Side-chain changes in a nanobody modelled against dynein light chain

The starting design was a 125-residue nanobody that sat against a helix of a eukaryotic dynein light chain and the loop following it. Every structure and binding effect described here was computed, not measured, and may be mistaken.

Target sequence: MNSESKPILKASDISDKLREEIFQITQQAISSNELERDMASTIKKQLDTQFGPTWHVIVGKNFGSYVTHEKGYFLYFYIGPLAFLVFKTA

Starting nanobody sequence: EVQLVESGGGLVQPGGSLRLSCAASGFTFSDHAMAWFRQAPGKEREGVSGILTFVGKTYYADSVKGRFTISSDNAKNTVYLQMNSLRPEDTAVYYCARLKAIYGGELRPEDADYWGKGTLVTVSS

A model of the two together, with the target as the first chain:
């Protein structure tokens, strides 16, 4: 996994500024973690701390999803072979 | 029970150094934001420095940048504040706190959910 790969945006409802911060947080999480679960945990914890709860993060290669999210707090993107679903509720 | 116990305060001359420690217990230390605040006589408690223990990201008030360094040792559940080039205006009671958040890099007392008792630092000739 190359943490320096450019994110490929698939769907979003989010500000440009927050999107870029999530990309940076995600790239750091990839560089420091081998397991998808640990990447998800690190990203979620950082988002909760920096932007307030409650964030949810799913990391994987192939999954379907359908979620309800707070308006302005939804991001779905790929870095390399991994998909990242990142969103905030309540 | 969450506990935060500060140590390392004392009397030091201007230009001197002190290292503060905050021993934490009762929670998963590596999952949180920790911070140092200080309160001088007659002033409101102000943020000094913060750290996200799980990734090591640090924050500093402008008044202490370049002089103070925050760090953590997750194995010892301890946060440190290395204070160099101390000035009389650094005289205060220093408090360790656990923060719910560090929004926009701002260290606000209202975002702390637990406080230590504080340790006195006096910078005087």
């Amino acid at each position: 996994m190359n943490s320096e790969s450019k994110p490929i945006l698939k769907a979003s409802d989010i500000s440009d500024k927050l999107r870029e911060e999530i990309f940076q947080i995600t790239q750091q999480a990839i560089s420091s973690n081998e397991l998808e679960r640990d990447m998800a945990s690190t990203i979620k914890k950082q988002l909760d701390t920096q932007f307030g709860p409650t964030w949810h993060v799913i990391v994987g290669k192939n999954f379907g999803s359908y979620v309800t999210h707070e308006k302005g707090y939804f991001l779905y993107f790929y870095i390399g072979p991994l998909a990242f679903l990142v969103f905030k509720t309540a | 029970e969450v506990q935060l116990v500060e140590s390392g305060g004392g009397l030091v001359q201007p230009g001197g150094s002190l290292r503060l420690s905050c021993a934490a217990s009762g929670f998963t230390f590596s999952d949180h934001a920790m911070a140092w605040f200080r309160q001088a006589p007659g002033k409101e408690r102000e943020g000094v420095s913060g750290i996200l223990t799980f990734v090591g990201k640090t924050y500093y008030a402008d008044s202490v940048k370049g002089r103070f360094t925050i760090s953590s040792d997750n194995a010892k559940n301890t946060v440190y504040l290395q204070m160099n080039s101390l000035r009389p205006e650094d005289t205060a009671v220093y408090y360790c706190a656990r923060l719910k958040a560090i929004y926009g890099g701002e260290l606000r007392p209202e975002d702390a959910d637990y406080w230590g008792k504080g340790t006195l630092v006096t910078v005087s000739s």

Residues are numbered sequentially along each chain, not by an antibody scheme. In the binder's CDR1, Asp31 formed a salt bridge with target Lys45. In CDR2, Leu52 lay against target Thr49, and Phe54 against target Lys45 and Gln46. In CDR3, Ile102 made a backbone-to-backbone hydrogen bond with target Thr49, while Tyr103 covered the end of the target helix at Gln50, Phe51 and Gly52. All changes were in the binder, and each candidate was built on the running best.

The first candidate, p.Ala101Tyr, enlarged a CDR3 residue that only grazed target Thr49. When the binder took on this change, the result was a predicted improvement in binding. The tyrosine reached target Gly52 and Pro53, probably because a flat ring can lie on a glycine-proline loop that a methyl group is too short to cover. This became the running best.

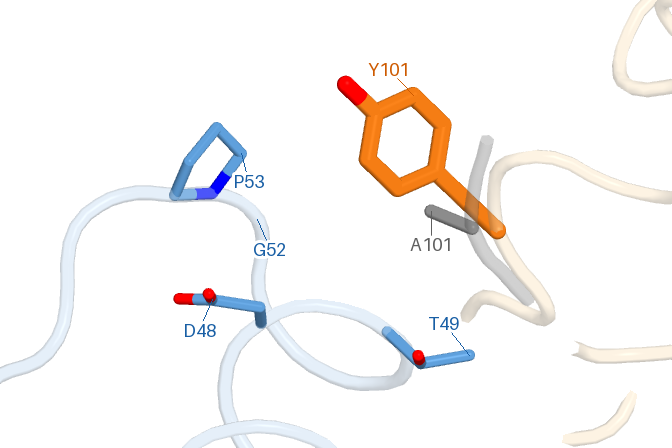
The p.Ala101Tyr change beside target Thr49, Gly52 and Pro53, with the old side chain gray, the new one orange and target residues blue. The close-ups each come from a single predicted structure, whose polar contacts are dashed; the description keeps to bonds found in a majority of the models.

In p.Leu52Phe/p.Tyr101Phe, the leucine being replaced now touched target Gln46, and the tyrosine lay on target Gly52 and Pro53. Benchmarked against the running best, the variant ranked far lower for predicted binding. No reliable pose emerged, so crowding at position 52 could not be separated from loss of the hydroxyl at 101.

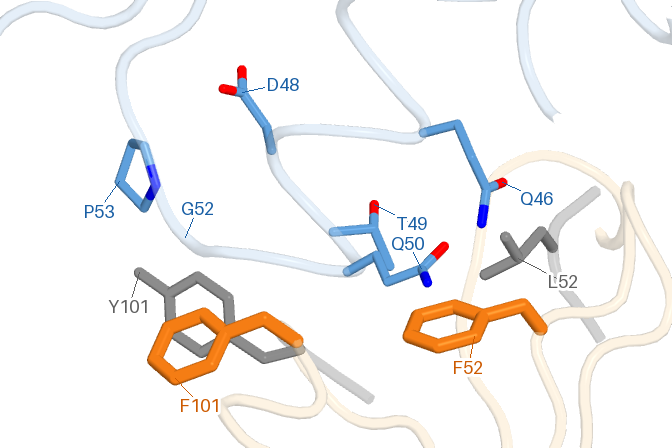
The p.Leu52Phe/p.Tyr101Phe changes near target Gln46, Thr49, Gly52 and Pro53.

The pair p.Ala33Ser/p.Tyr59Asp altered CDR1 and CDR2 residues that brushed target Thr49 and Gln50, respectively. Once it was introduced, the computed verdict was severe impairment. The binder could not be placed with confidence, and such faint original contacts did not explain why.

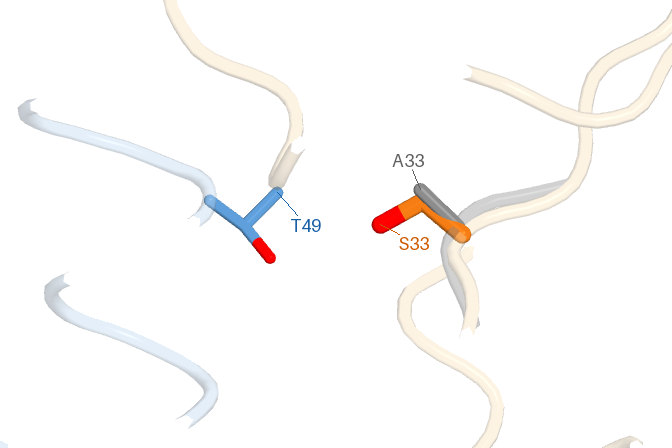
The p.Ala33Ser change near target Thr49, with the variant laid onto the earlier pose.

Next, p.Leu52Ile alone reshaped the side chain lying against target Gln46. Its modelled affinity, compared with that of the running best, seemed lower. Ile52 met target Thr49 and Gln50, and binder Val55 picked up Gln46, but binder Asp31 and Tyr103 lost their packing against Lys45 and Gln50, respectively. In this setting, branching nearer the backbone may have unsettled the neighbours.

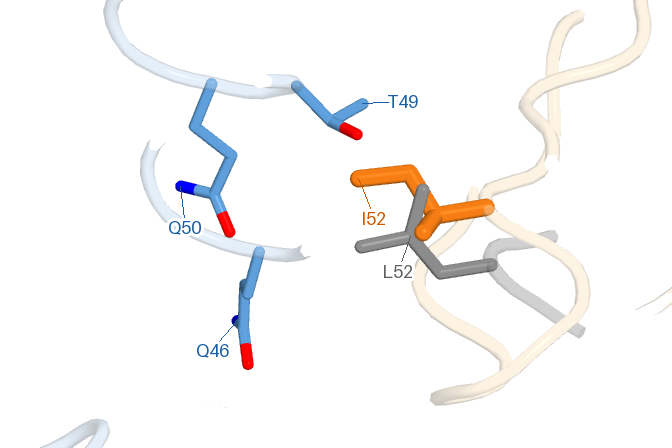
The p.Leu52Ile change among target Gln46, Thr49 and Gln50.

The candidate p.Val55Glu/p.Tyr103Leu replaced a CDR2 valine resting on target Thr42 and the tyrosine over target Gln50, Phe51 and Gly52. The affinity prediction recorded a steep decline from the running best, with no dependable pose. Burying a carboxylate where valine had sat could have been costly, although the leucine may have contributed.

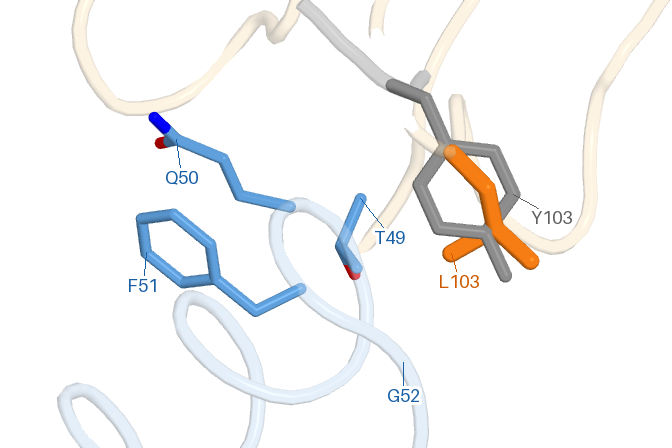
The p.Tyr103Leu change beside target Gln50, Phe51 and Gly52.

In p.Lys57His/p.Tyr59Leu, both original CDR2 residues skimmed target Gln50, and the lysine also skimmed Gln46. With these changes, the expected result was a large loss of binding. The pose was uncertain, and the slight contacts at stake offered no explanation.

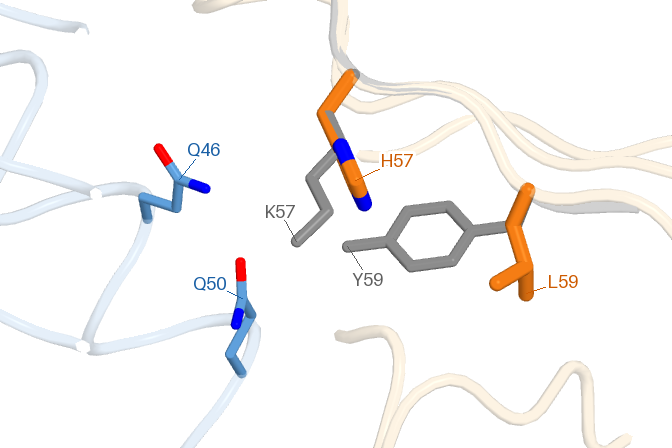
The p.Lys57His/p.Tyr59Leu changes near target Gln46 and Gln50, with the variant laid onto the earlier pose.

The pair p.Phe54Leu/p.Val55Leu exchanged the ring on target Lys45 and Gln46 and lengthened the side chain on target Thr42. Set against the running best, it ranked higher for predicted binding. Leu54 kept the ring's partners and added Thr42, while Leu55 spanned target Gln28, Thr42 and Gln46. Binder Leu52 moved from Gln46 to Gln50, which binder Lys57 also met and Tyr103 left. The leucines plausibly fitted the carbon-rich parts of these polar target side chains more closely. Both were carried forward.

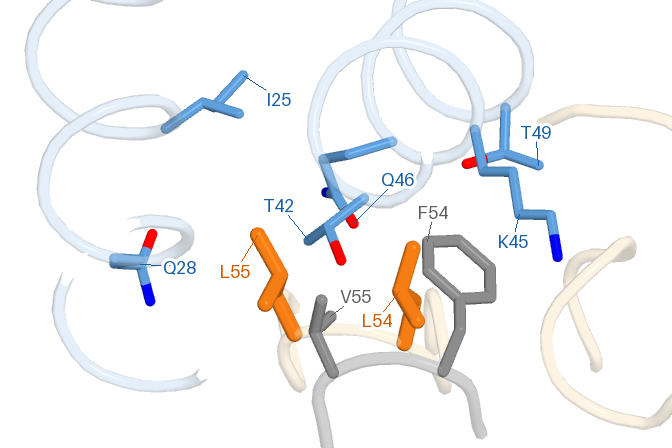
The p.Phe54Leu/p.Val55Leu changes among target Gln28, Thr42, Lys45 and Gln46.

Then came p.Leu52Ile/p.Tyr103Ile, at a stage when the leucine touched target Thr49 and Gln50 and the tyrosine only Phe51. The computed verdict for binding was improvement. Ile52 kept the same partners and Ile103 lay on target Phe51 and Gly52, although binder Lys57 left Gln50 and Tyr101 left Gly52. A compact hydrophobic group may have suited the helix end. Since p.Leu52Ile alone had fared worse earlier, either its partner change or the new CDR2 surroundings probably mattered. The pair joined the running best.

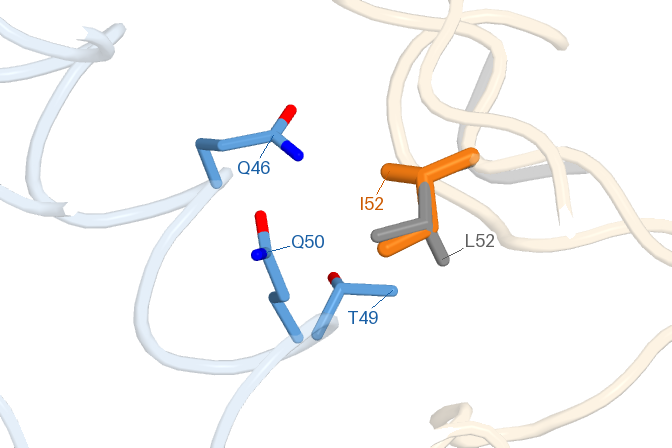
The p.Leu52Ile change beside target Gln46, Thr49 and Gln50.

The candidate p.Ile52Gln/p.Tyr101Met replaced the isoleucine on target Thr49 and Gln50 and the tyrosine now on target Thr49 and Pro53. Its predicted affinity appeared far lower than that of the running best. Gln52 kept its packing and hydrogen-bonded to target Gln46 and the Thr49 backbone, and binder Lys57 regained Gln50. However, Met101 touched only Thr49, and binder Leu54 lost Gln46. Hydrogen bonds must pay for displacing water, and these apparently did not offset the lost packing.

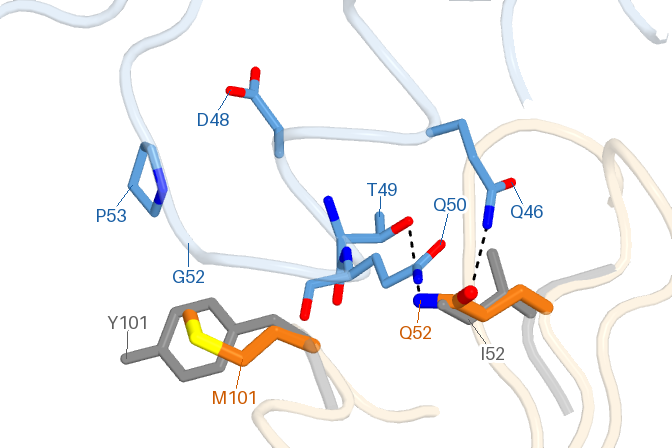
The p.Ile52Gln/p.Tyr101Met changes near target Gln46, Thr49, Gln50 and Pro53.

The single change p.Leu55Lys put a charge in place of the leucine spanning target Gln28, Thr42 and Gln46. The affinity prediction showed a sharp decline from the running best, and no credible pose was found. Together with the earlier glutamate candidate, this suggested that the site favored a nonpolar group over a charge of either sign.

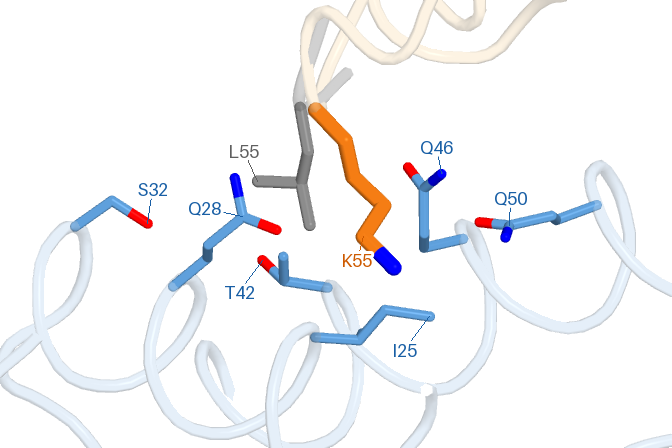
The p.Leu55Lys change near target Gln28, Thr42 and Gln46, with the variant laid onto the earlier pose.

In p.Asp31Tyr/p.Ala33His, rings replaced the aspartate paired with target Lys45 and the alanine just reaching target Thr49. When the binder took them on, the result was a large predicted loss of binding. The model settled on no clear pose; removal of the charge, added bulk, or both could have been responsible.

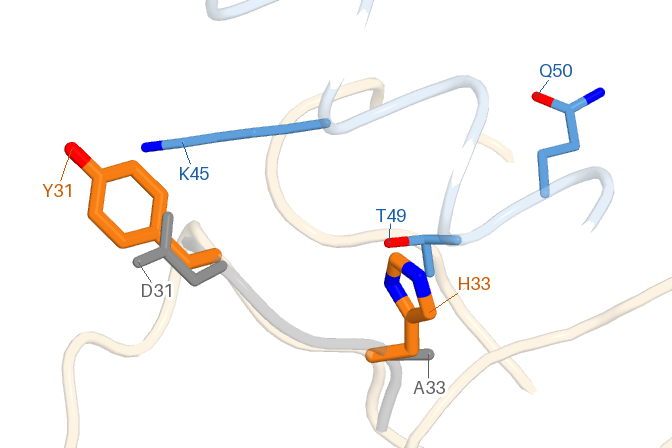
The p.Asp31Tyr/p.Ala33His changes near target Lys45 and Thr49, with the variant laid onto the earlier pose.

The change p.Ile102Lys concerned the CDR3 residue whose backbone bonded to that of target Thr49. Measured only in the model against the running best, it ranked lower for binding. The hydrogen bond survived, as it needs no particular side chain, but binder Tyr101 lost target Thr49 and Ile103 lost target Gly52. Isoleucine may have helped hold the loop in shape for its neighbours.

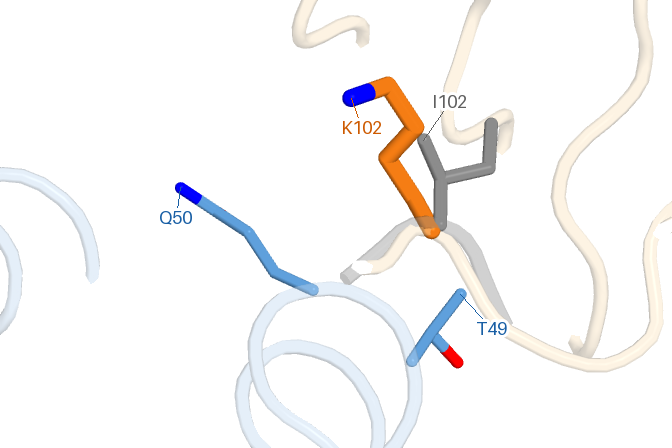
The p.Ile102Lys change beside target Thr49 and Gln50.

The pair p.Leu54Ile/p.Leu55Ile swapped isomers at the two leucines that together covered target Gln28, Thr42, Lys45 and Gln46. Once it was introduced, the computed verdict was severe impairment, without a trustworthy pose. Hydrophobicity had hardly changed, so shape probably mattered at one or both positions: isoleucine branches earlier and restricts the backbone more.

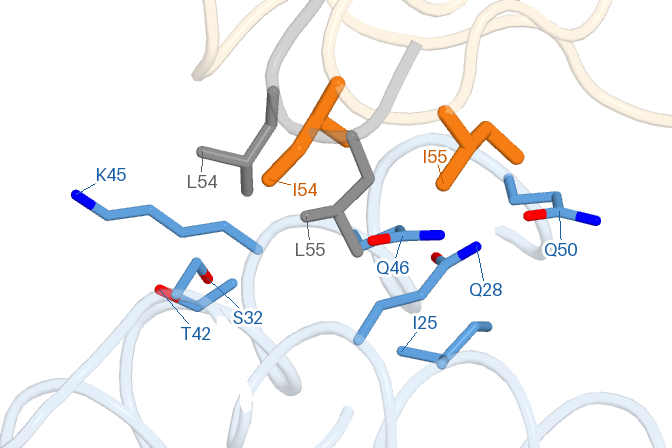
The p.Leu54Ile/p.Leu55Ile changes near target Gln28, Thr42, Lys45 and Gln46.

With p.Leu54Phe, the original ring returned in place of the leucine on target Thr42, Lys45 and Gln46. The modelled affinity seemed far below that of the running best. Phe54 traded Thr42 for Thr49, while binder Leu55 lost target Gln28 and Thr42, and Ile52 lost Gln50. This isolated the value of Leu54 in this background, where the larger ring apparently kept its neighbours from seating.

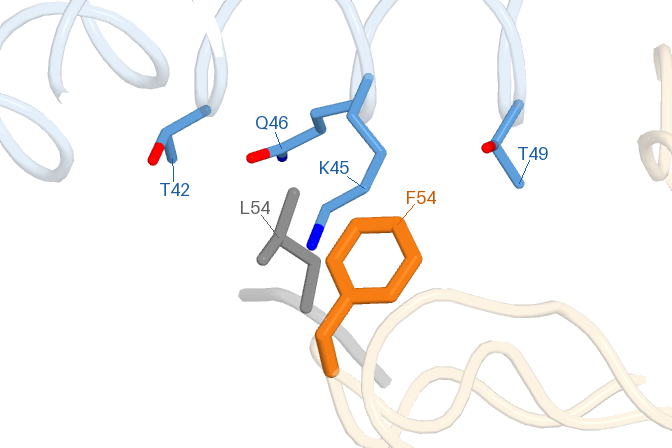
The p.Leu54Phe change among target Thr42, Lys45, Gln46 and Thr49.

The candidate p.Tyr101Leu removed the ring lying on target Thr49 and Pro53. The affinity prediction registered a large decline from the running best. The pose shifted, Leu101 found no lasting partner, and binder Ile103 lost target Gly52. Tyrosine's reach and flat face therefore seemed to help anchor CDR3.

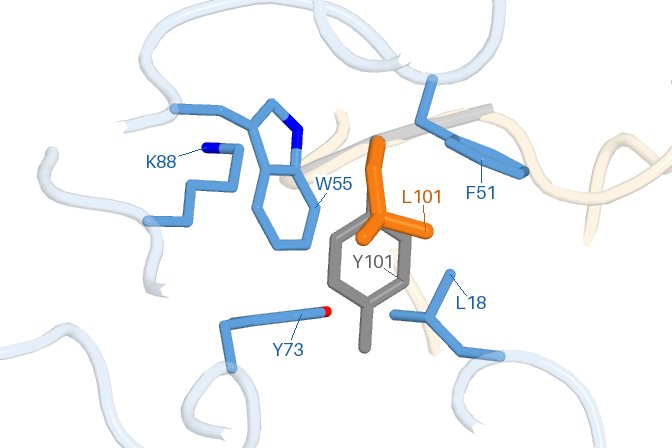
The p.Tyr101Leu change with target Leu18, Phe51, Trp55, Tyr73 and Lys88, the old binder being laid onto the new pose.

The change p.Asp31Ile replaced the salt-bridge partner of target Lys45 with a nonpolar residue. With it, the expected result was a large loss of binding. Ile31 still lay against the lysine but could not pair with its charge, which suggested that contact alone was no substitute for the carboxylate.

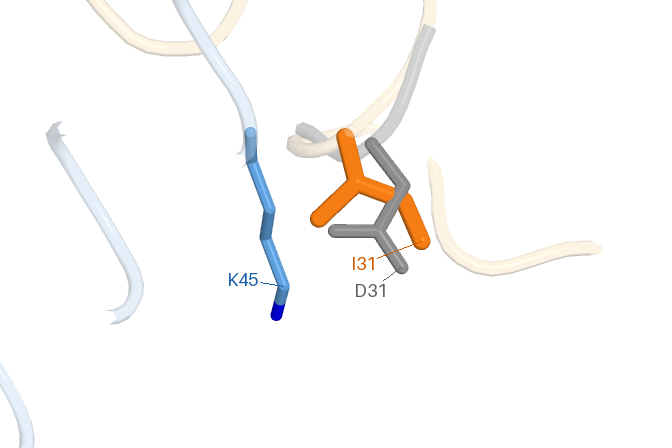
The p.Asp31Ile change beside target Lys45.

In p.Ile52Trp/p.Tyr101Trp, tryptophans replaced the isoleucine on target Thr49 and Gln50 and the tyrosine on target Thr49 and Pro53. Benchmarked against the running best, the variant ranked far lower for predicted binding. No convincing pose formed, perhaps because two indole rings could not both fit around Thr49.

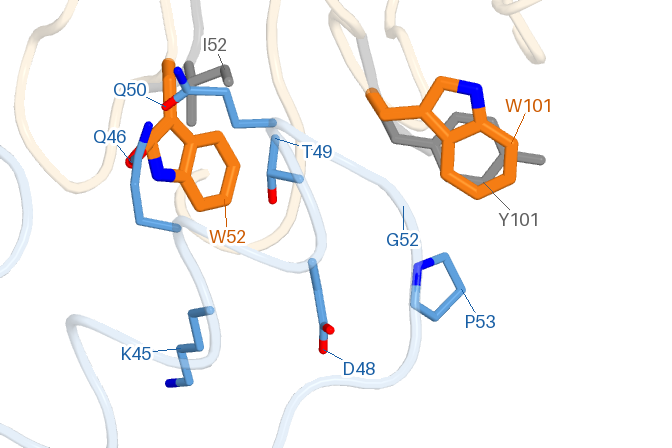
The p.Ile52Trp/p.Tyr101Trp changes near target Thr49, Gln50 and Pro53.

The candidate p.Ile52Val/p.Leu54Gln shortened the residue on target Thr49 and Gln50 and made polar the one on target Thr42, Lys45 and Gln46. The computed verdict for binding was severe impairment. Val52 touched Gln46 and Thr49 but not Gln50, and Gln54 lost Gln46. Binder Leu55 gained a backbone hydrogen bond to Gln46, which seemingly could not compensate for reduced nonpolar cover.

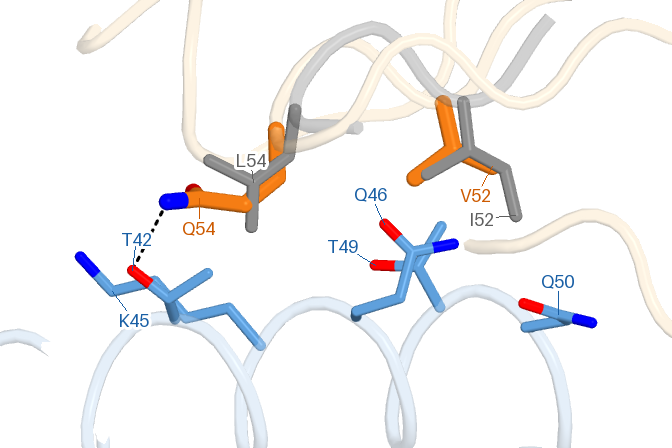
The p.Ile52Val/p.Leu54Gln changes among target Thr42, Lys45, Gln46, Thr49 and Gln50.

The best design overall carried p.Leu52Ile/p.Phe54Leu/p.Val55Leu/p.Ala101Tyr/p.Tyr103Ile. It ranked far above the start for predicted binding, and its interface was modelled with confidence.

Final nanobody sequence: EVQLVESGGGLVQPGGSLRLSCAASGFTFSDHAMAWFRQAPGKEREGVSGIITLLGKTYYADSVKGRFTISSDNAKNTVYLQMNSLRPEDTAVYYCARLKYIIGGELRPEDADYWGKGTLVTVSS

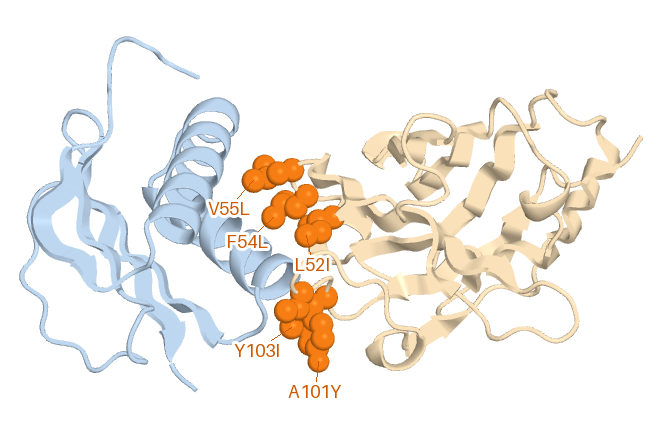
The whole final complex, with the target pale blue, the binder pale orange and side chains differing from the start as orange spheres.

For this target, the predictions favored medium-sized aliphatic side chains along the helix: binder Leu54 and Leu55 over target Gln28, Thr42, Lys45 and Gln46, and binder Ile52 over Thr49 and Gln50, the last only in company with the other changes. At the helix end they favored binder Tyr101 on target Thr49 and Pro53 and, as part of a pair, binder Ile103 on target Phe51 and Gly52. The polar anchors were binder Asp31, paired with target Lys45, and the backbone of binder Ile102, bonded to Thr49.

The predictions disfavored losing the charge at binder position 31, a ring at 54, lysine at 55 or 102, and leucine at 101. Combinations with rings at 52, isoleucines at 54 and 55, glutamine at 52 or 54, or changes at the peripheral positions 33, 57 and 59 also fared poorly, though individual blame remained uncertain. Added hydrogen bonds did not rescue the candidates that gave up close nonpolar fit.